# A helical minibinder against a Prevotellaceae sigma factor protein

The target is an RNA polymerase sigma factor 70 region 4 type 2 domain-containing protein from Prevotellaceae, possibly just one domain of it.

Target sequence: MTIDEYKEEVKQIRPQMLFIAQSYLRDNDEAEDVVQDVLLKLWQLLDTLRLPMSPLASVLVKNRCIDVLRRHRYMVEVKDSIVDERQRDVDRYEAVIAIIDTLPTMQQTIMRLRHMEGMEISDIAKLTDSKEATVRKALSRARQAIKTQFLKLNSNE

Starting binder: SEESEEEEEELLEQLEKMAEAAVEEARETAKEIFKRRGVHNERLLEDIYQRLVALAMFVLYILIYIQSS

Backbone model:
Amino acid sequence: MTIDEYKEEVKQIRPQMLFIAQSYLRDNDEAEDVVQDVLLKLWQLLDTLRLPMSPLASVLVKNRCIDVLRRHRYMVEVKDSIVDERQRDVDRYEAVIAIIDTLPTMQQTIMRLRHMEGMEISDIAKLTDSKEATVRKALSRARQAIKTQFLKLNSNE
Amino acid sequence: SEESEEEEEELLEQLEKMAEAAVEEARETAKEIFKRRGVHNERLLEDIYQRLVALAMFVLYILIYIQSS
């Protein structure tokens, strides 16, 4: 996708992206941040993606909204409760999610589509304008990167 | 080996406990979101719940992969 095609497509889809984000989130500033985060991800995938972006954009907005809602509950729970063994399990859970967010954008995107949306490899390939072999390779690389980074964190504890 | 199998059993029990906690947290999070919004949009609430569960199962899948590799 060219830069001009991206810019024109953003003008067309941004209102719908914002509407979706506002449906999930009460805070309008958070909804705007979600839209901006997703547009940045789509920009990082510019060389791979073809029009239309709307199907992928919609899925990414919803996924990001769930991340925001979950993080808000996590912060509230930490404030209101005494730290215990359940907090340690939450910390490992959050560590895995944080590592996923550090992955290269295509790997991160494909991993979330496969495991959070339950999409089949062929459908992920269509949605990301990739070959099935590329999708499988990205999944394998993502799992190895997560393992490596997670084990480094545990060795420091 | 017997030691390796015992370690796998303990890991599976721990992961089952974590899976149960993750599902319960997803349920509580969905209830809190529903309460805060004050809206009876069952389709949206179900979507939020299902996505929270999927995220939790994804994290569990990764943790199993790390331990089994």
């Amino acid at each position: 996708m060219t830069i001009d095609e991206y810019k024109e497509e953003v003008k067309q889809i941004r209102p719908q992206m914002l509407f979706i984000a506002q449906s999930y989130l009460r805070d309008n500033d958070e909804a705007e941040d979600v839209v901006q985060d997703v547009l940045l991800k789509l920009w990082q995938l510019l060389d791979t993606l073809r029009l239309p972006m709307s199907p992928l954009a919609s899925v990414l907005v919803k996924n990001r909204c769930i991340d925001v809602l979950r993080r808000h509950r996590y912060m509230v729970e930490v404030k209101d409760s005494i730290v215990d063994e359940r907090q340690r399990d939450v910390d490992r859970y959050e560590a895995v999610i944080a590592i996923i967010d550090t992955l290269p954008t295509m790997q991160q995107t494909i991993m979330r589509l496969r495991h959070m949306e339950g999409m089949e490899i062929s459908d992920i390939a269509k949605l990301t304008d990739s070959k099935e072999a590329t999708v499988r390779k990205a999944l394998s690389r993502a799992r190895q990167a997560i393992k490596t980074q997670f084990l480094k964190l545990n060795s420091n504890e | 080996s017997e030691e390796s199998e015992e370690e796998e059993e303990e890991l599976l029990e721990q992961l089952e406990k974590m899976a149960e906690a993750a599902v319960e947290e997803a349920r509580e999070t969905a209830k809190e979101i529903f309460k805060r919004r004050g809206v009876h949009n069952e389709r949206l609430l179900e979507d939020i719940y299902q996505r929270l569960v999927a995220l939790a199962m994804f994290v569990l899948y990764i943790l199993i992969y790390i331990q089994s590799s």

The site was mostly helical. On the target, it ran from Y24 and a stretch spanning K62 to R73, across a largely hydrophobic surface including Y93, V96, I97 and M116, to K147, F150 and L151. The 69-residue binder had two helices and initially made most of its contacts through the second.

Each round applied substitutions to the incumbent, the best design so far. All structures and effects on binding were computed rather than measured, and may be mistaken.

## Round 1

I33F+R51W scored below the starting design and gave no reliable pose. Binder I33 had rested on target L69, while R51 lay against target K62 and I66 and formed a salt bridge with E117. Tryptophan cannot supply that charge, and either aromatic ring may have been too bulky.

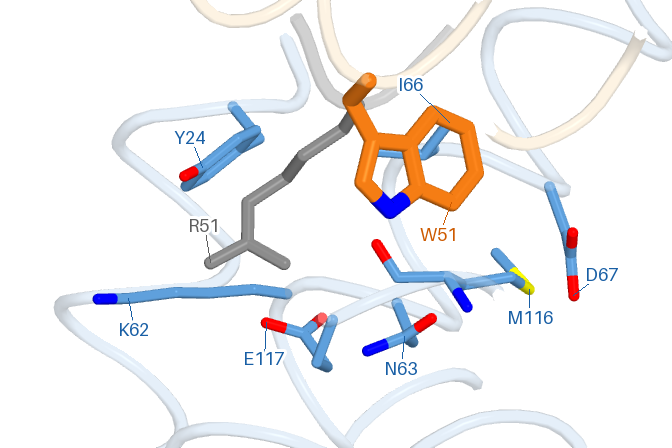
R51W laid onto the earlier pose near target K62, I66 and E117, with the old side chain gray, the new one orange and target residues blue. Each close-up shows one of several predicted models, with close polar atoms joined by dashes; the text counts only contacts that most of the models share.

## Round 2

M18V+E25Q+Q67Y was expected to help and became the incumbent. In helix 1, M18 had only grazed target R92, whereas V18 packed against D89, R92 and Y93, and nearby binder A22 also reached Y93. Q25, like the glutamate before it, made only light contact. In helix 2, Y67 met target F150, where glutamine had found no steady partner. Added packing at both ends plausibly explained the gain, though no substitution was tested alone.

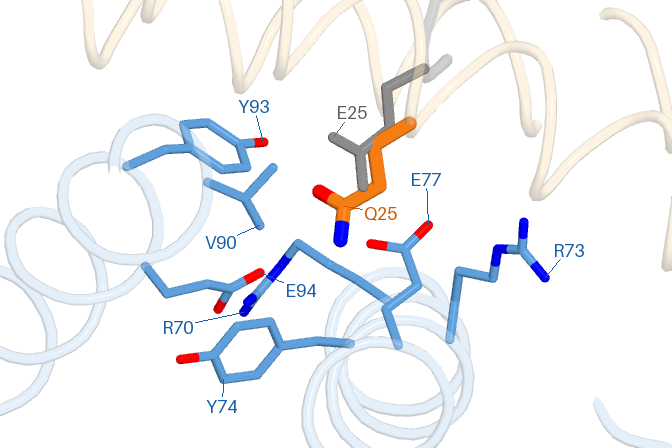
E25Q among target R70, R73, Y74, E77 and Y93.

## Round 3

R37N+I48Y scored far below the incumbent, with no trustworthy placement on the target. Binder R37 had hydrogen-bonded to the backbone of target S23 and Y24, and I48 had sat among target Y24, I66 and L69. Asparagine may have been too short to reach, or tyrosine too large to fit.

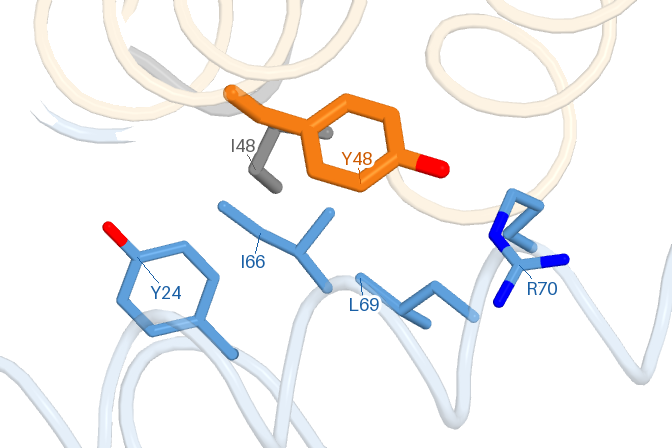
I48Y beside target Y24, I66 and L69.

## Round 4

R51E+Y65Q+I66D was expected to hurt badly, and its pose was uncertain. The charge reversal at binder position 51 would put an acid near target E117. Binder Y65 had lain along target R143 and K147, and binder I66 against K147, F150 and L151. Polar replacements probably suited those surfaces poorly, since even arginine and lysine offer long hydrocarbon stems for packing.

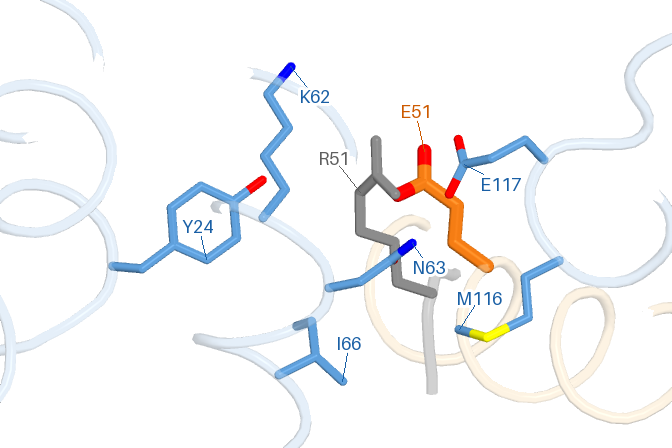
R51E laid onto the earlier pose near target K62, N63 and E117.

## Round 5

With I33L+R51I+L52M, the design scored far below the incumbent and could not be placed with confidence. Binder I33 and L52 had touched target L69 and I66, respectively, and both replacements stayed hydrophobic. R51I was the sharper chemical change, as isoleucine cannot reproduce the salt bridge to target E117 or the hydrogen bond to N63 present since round 2. That made it a likely but unproven cause.

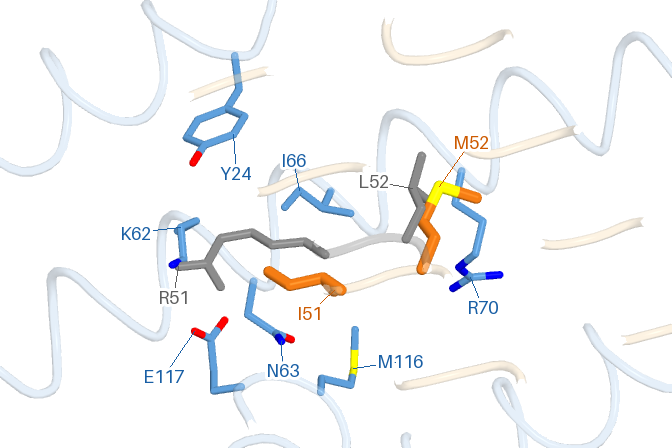
R51I and L52M near target K62, N63, I66 and E117.

## Round 6

R37K+L52F+L63A scored far below the incumbent, leaving no dependable pose. Lysine kept the charge of binder R37 but lacked the broad guanidinium group suited to bonding with the target backbone. Phenylalanine added bulk where L52 had met target I66, and alanine removed most of the side chain that had touched target V96 and F150. Any of these could have contributed.

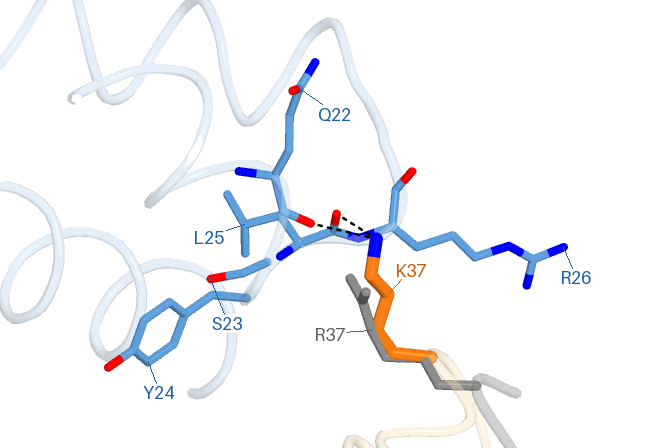
R37K beside target S23, Y24, L25 and R26.

## Round 7

D47A+R51K+A56S was expected to hurt. Binder A47 lost the hydrogen bond to target Y24. K51 kept the salt bridge to target E117 and the packing on I66, but no longer bonded to N63 or packed on K62. S56 brushed target Y93 much as alanine had. The result suggested that keeping the E117 pairing was not enough when the surrounding polar contacts disappeared.

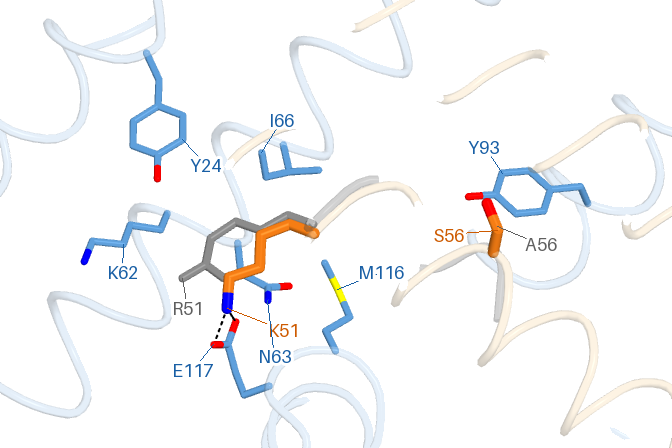
R51K and A56S with target K62, N63, I66, Y93 and E117.

## Round 8

L44S+A56I+L63M scored about level with the incumbent, which stayed in place. Binder S44 gave up leucine's packing on target Y24, I56 pressed more fully on Y93, and M63 met R92 instead of V96 and F150. The whole pose shifted, adding salt bridges from binder E8 and R37 to target R114 and E30, respectively, while V18 and A22 left target Y93. Gains and losses apparently cancelled.

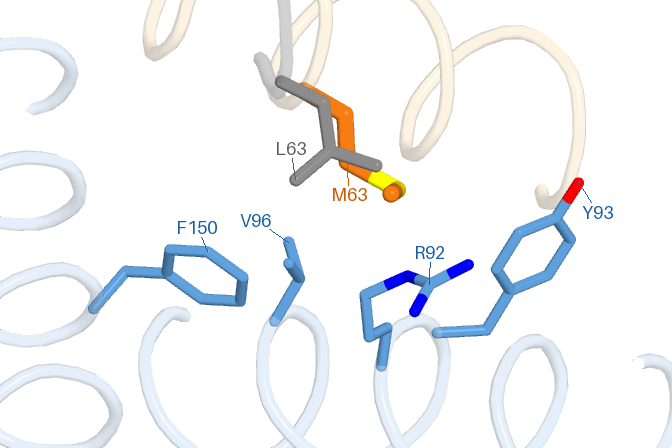
L63M near target R92, Y93, V96 and F150.

## Round 9

L55R+Y67F scored below the incumbent. Binder L55 had nestled among target R70, Y93, I97 and M116. Arginine kept M116 and found a salt bridge to target D67 and a hydrogen bond to the N63 backbone, but left Y93 and I97 and approached the like-charged R112. Binder F67 retained target F150 and added L151. The new polar bonds probably failed to repay the hydrophobic packing lost at position 55.

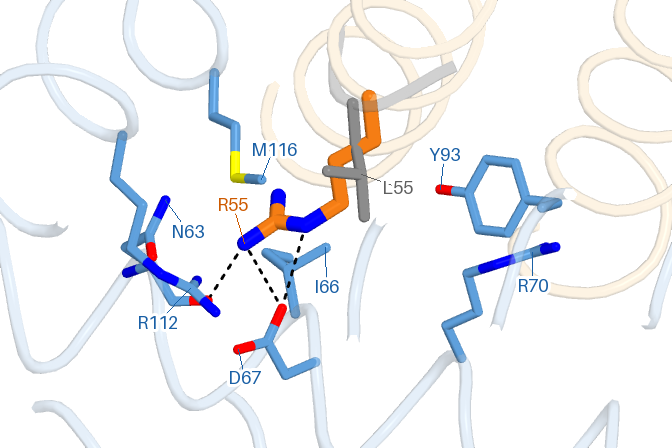
L55R among target N63, D67, Y93, R112 and M116.

## Round 10

E28Q+F58I was expected to hurt. Binder Q28 packed against target R73, which glutamate had only skimmed. F58 had spanned target I100, M111, H115 and M116, but the shorter isoleucine reached only the last two. Leaving the hydrophobic surface of I100 and M111 uncovered was a plausible cost, although binder Y65 also lost a hydrogen bond to target Q144.

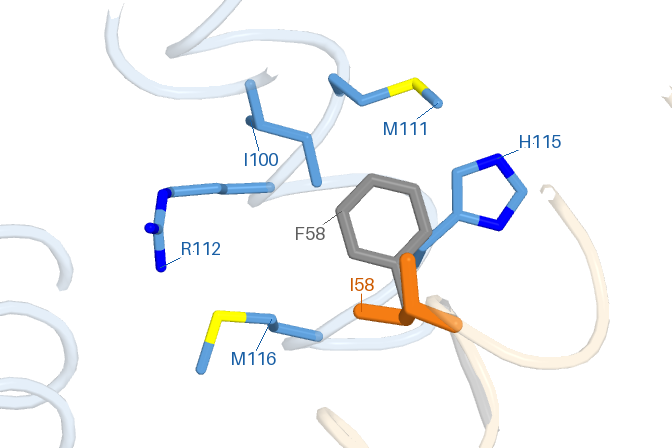
F58I against target I100, M111, H115 and M116.

## Round 11

D47E+I48E+I62L scored far below the incumbent, and no convincing pose emerged. Binder D47 had hydrogen-bonded to target Y24, and its replacement kept the acidic group. I48E put a charge among target Y24, I66 and L69, where shedding water would probably be costly. I62L changed the branching of a side chain fitted against target V96 and I146. Their individual effects could not be separated.

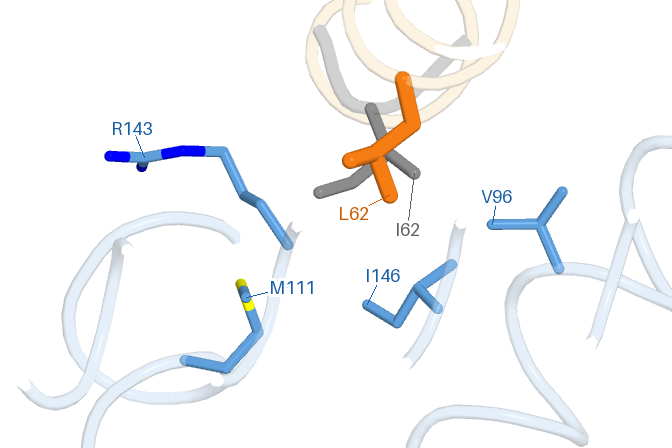
I62L near target V96, M111, R143 and I146.

## Round 12

L55I+F58N+Y65W was expected to hurt. Binder I55 held on to target Y93 and M116 but lost R70 and I97. N58 hydrogen-bonded to target H115 while abandoning I100, M111 and M116. W65 still lay along target R143 and K147, without tyrosine's bond to Q144. As in rounds 9 and 10, the outcome was consistent with a need for thorough hydrophobic coverage from binder positions 55 and 58.

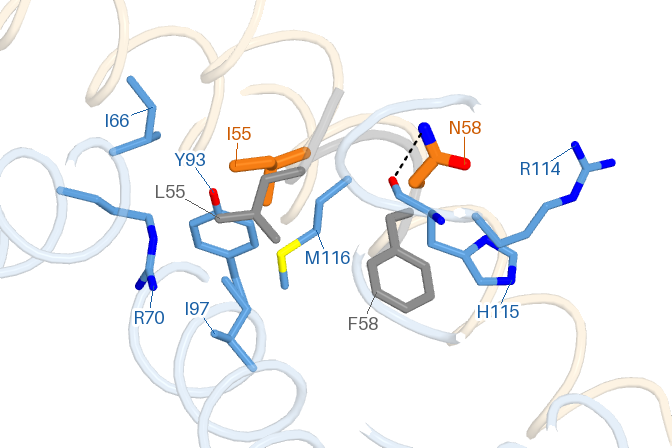
L55I and F58N with target Y93, I97, H115 and M116.

## Round 13

The pair E28W+I66W scored far below the incumbent and lacked a reliable pose. Binder E28 had only lightly touched target R73, whereas binder I66 had fitted against target K147, F150 and L151. Tryptophan may have crowded that spot. Together with round 4, this hinted that position 66 preferred a compact hydrophobic residue, though neither variant isolated it.

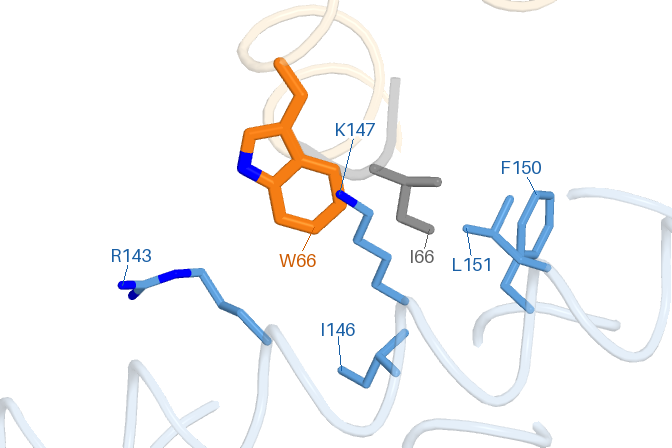
I66W laid onto the earlier pose beside target K147, F150 and L151.

## Round 14

E32D+D47E was expected to help greatly and became the incumbent. Binder D32 preserved the salt bridge to target R73. E47, one carbon longer than aspartate, kept the hydrogen bond to target Y24 and added a salt bridge to K62, perhaps easing the repulsion between that lysine and binder R51. Elsewhere, binder Q25 bonded to target E77 and R37 paired with E30, while I48 lost some packing.

The gain belonged to the two substitutions together. It also suggested that D47E had not itself caused the decline in round 11.

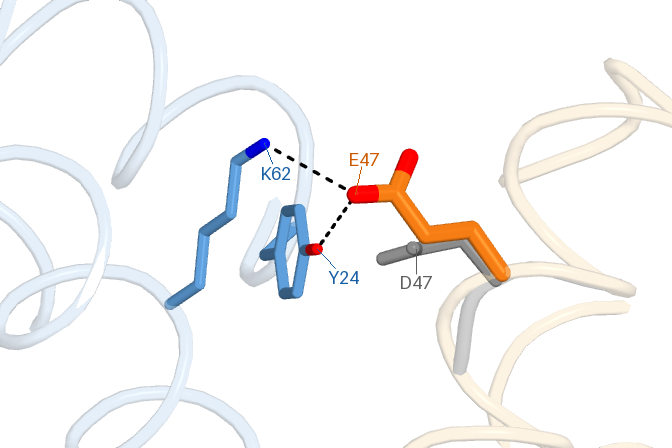
D47E beside target Y24 and K62.

## Round 15

K17R+E46R scored below the new incumbent. Binder R17 formed a salt bridge with target D89, which lysine had merely brushed, but also came near the positive R92. Position 46 had no steady target contact before or after. Meanwhile, binder R37 lost its pairing with target E30 and V39 left R26. Repulsion or these distant losses may have outweighed the new bridge, but the contacts gave no clear answer.

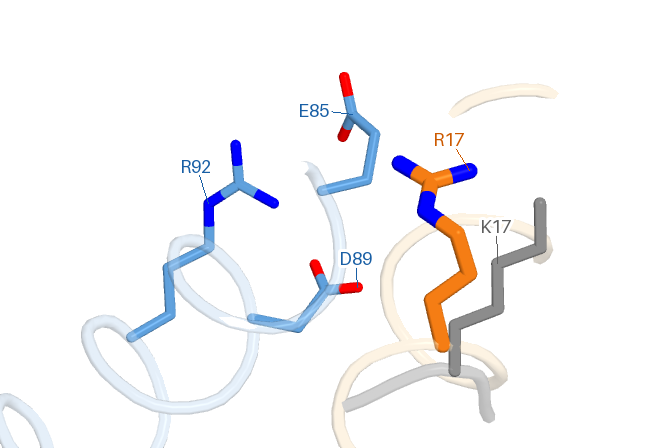
K17R near target E85, D89 and R92.

## Round 16

L44I+R51G was expected to hurt severely. Binder I44 packed on target S23 and Y24 just as leucine had. Glycine, however, erased the bonds from R51 to target N63 and E117 and only grazed I66 and M116. It also tends to destabilize helices. R51G was therefore the likelier cause, in keeping with every other variant that replaced this arginine.

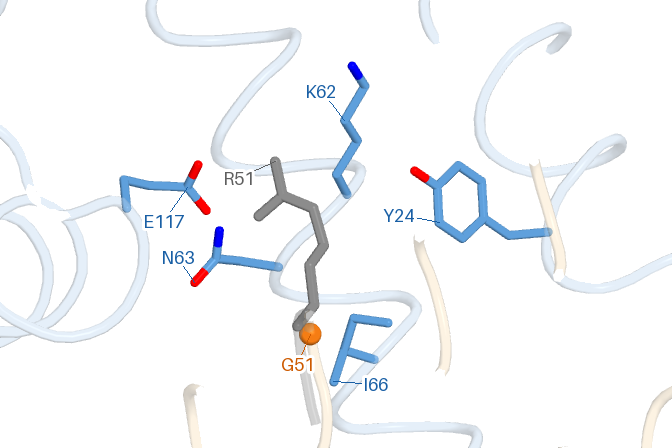
R51G near target K62, N63, I66 and E117.

## The final design

The round 14 design was the overall best and scored far above the start, with a confidently predicted interface. It carried M18V+E25Q+Q67Y from round 2 and E32D+D47E from round 14.

Final binder: SEESEEEEEELLEQLEKVAEAAVEQARETAKDIFKRRGVHNERLLEEIYQRLVALAMFVLYILIYIYSS

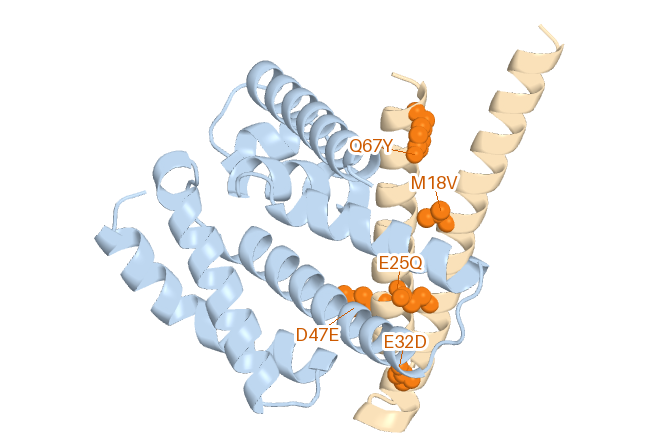
The final complex, with the target pale blue, the binder pale orange and side chains that differ from the start as orange spheres.

## What this target wants

The predictions favored a hydrophobic face on binder helix 2. Leucine at 55 covered target Y93, I97 and M116, and phenylalanine at 58 reached I100 and M111. Binder V59, I62, L63 and I66 continued that face toward target F150, flanked by tyrosines at 61, 65 and 67.

At the other end of the helix, they favored arginine at binder position 51, bonded to target N63 and E117, and glutamate at 47, reaching Y24 and K62. Helix 1 added V18 against target Y93, Q25 bonded to E77, D32 paired with R73 and R37 paired with E30.

Because substitutions always came in groups, these preferences remain inferences. The predictions argued against replacing binder R51 or R37, shrinking F58, or putting charged residues at 48, 55 or 66 and large rings at 48 or 66. New polar bonds looked most useful when the central hydrophobic packing was preserved.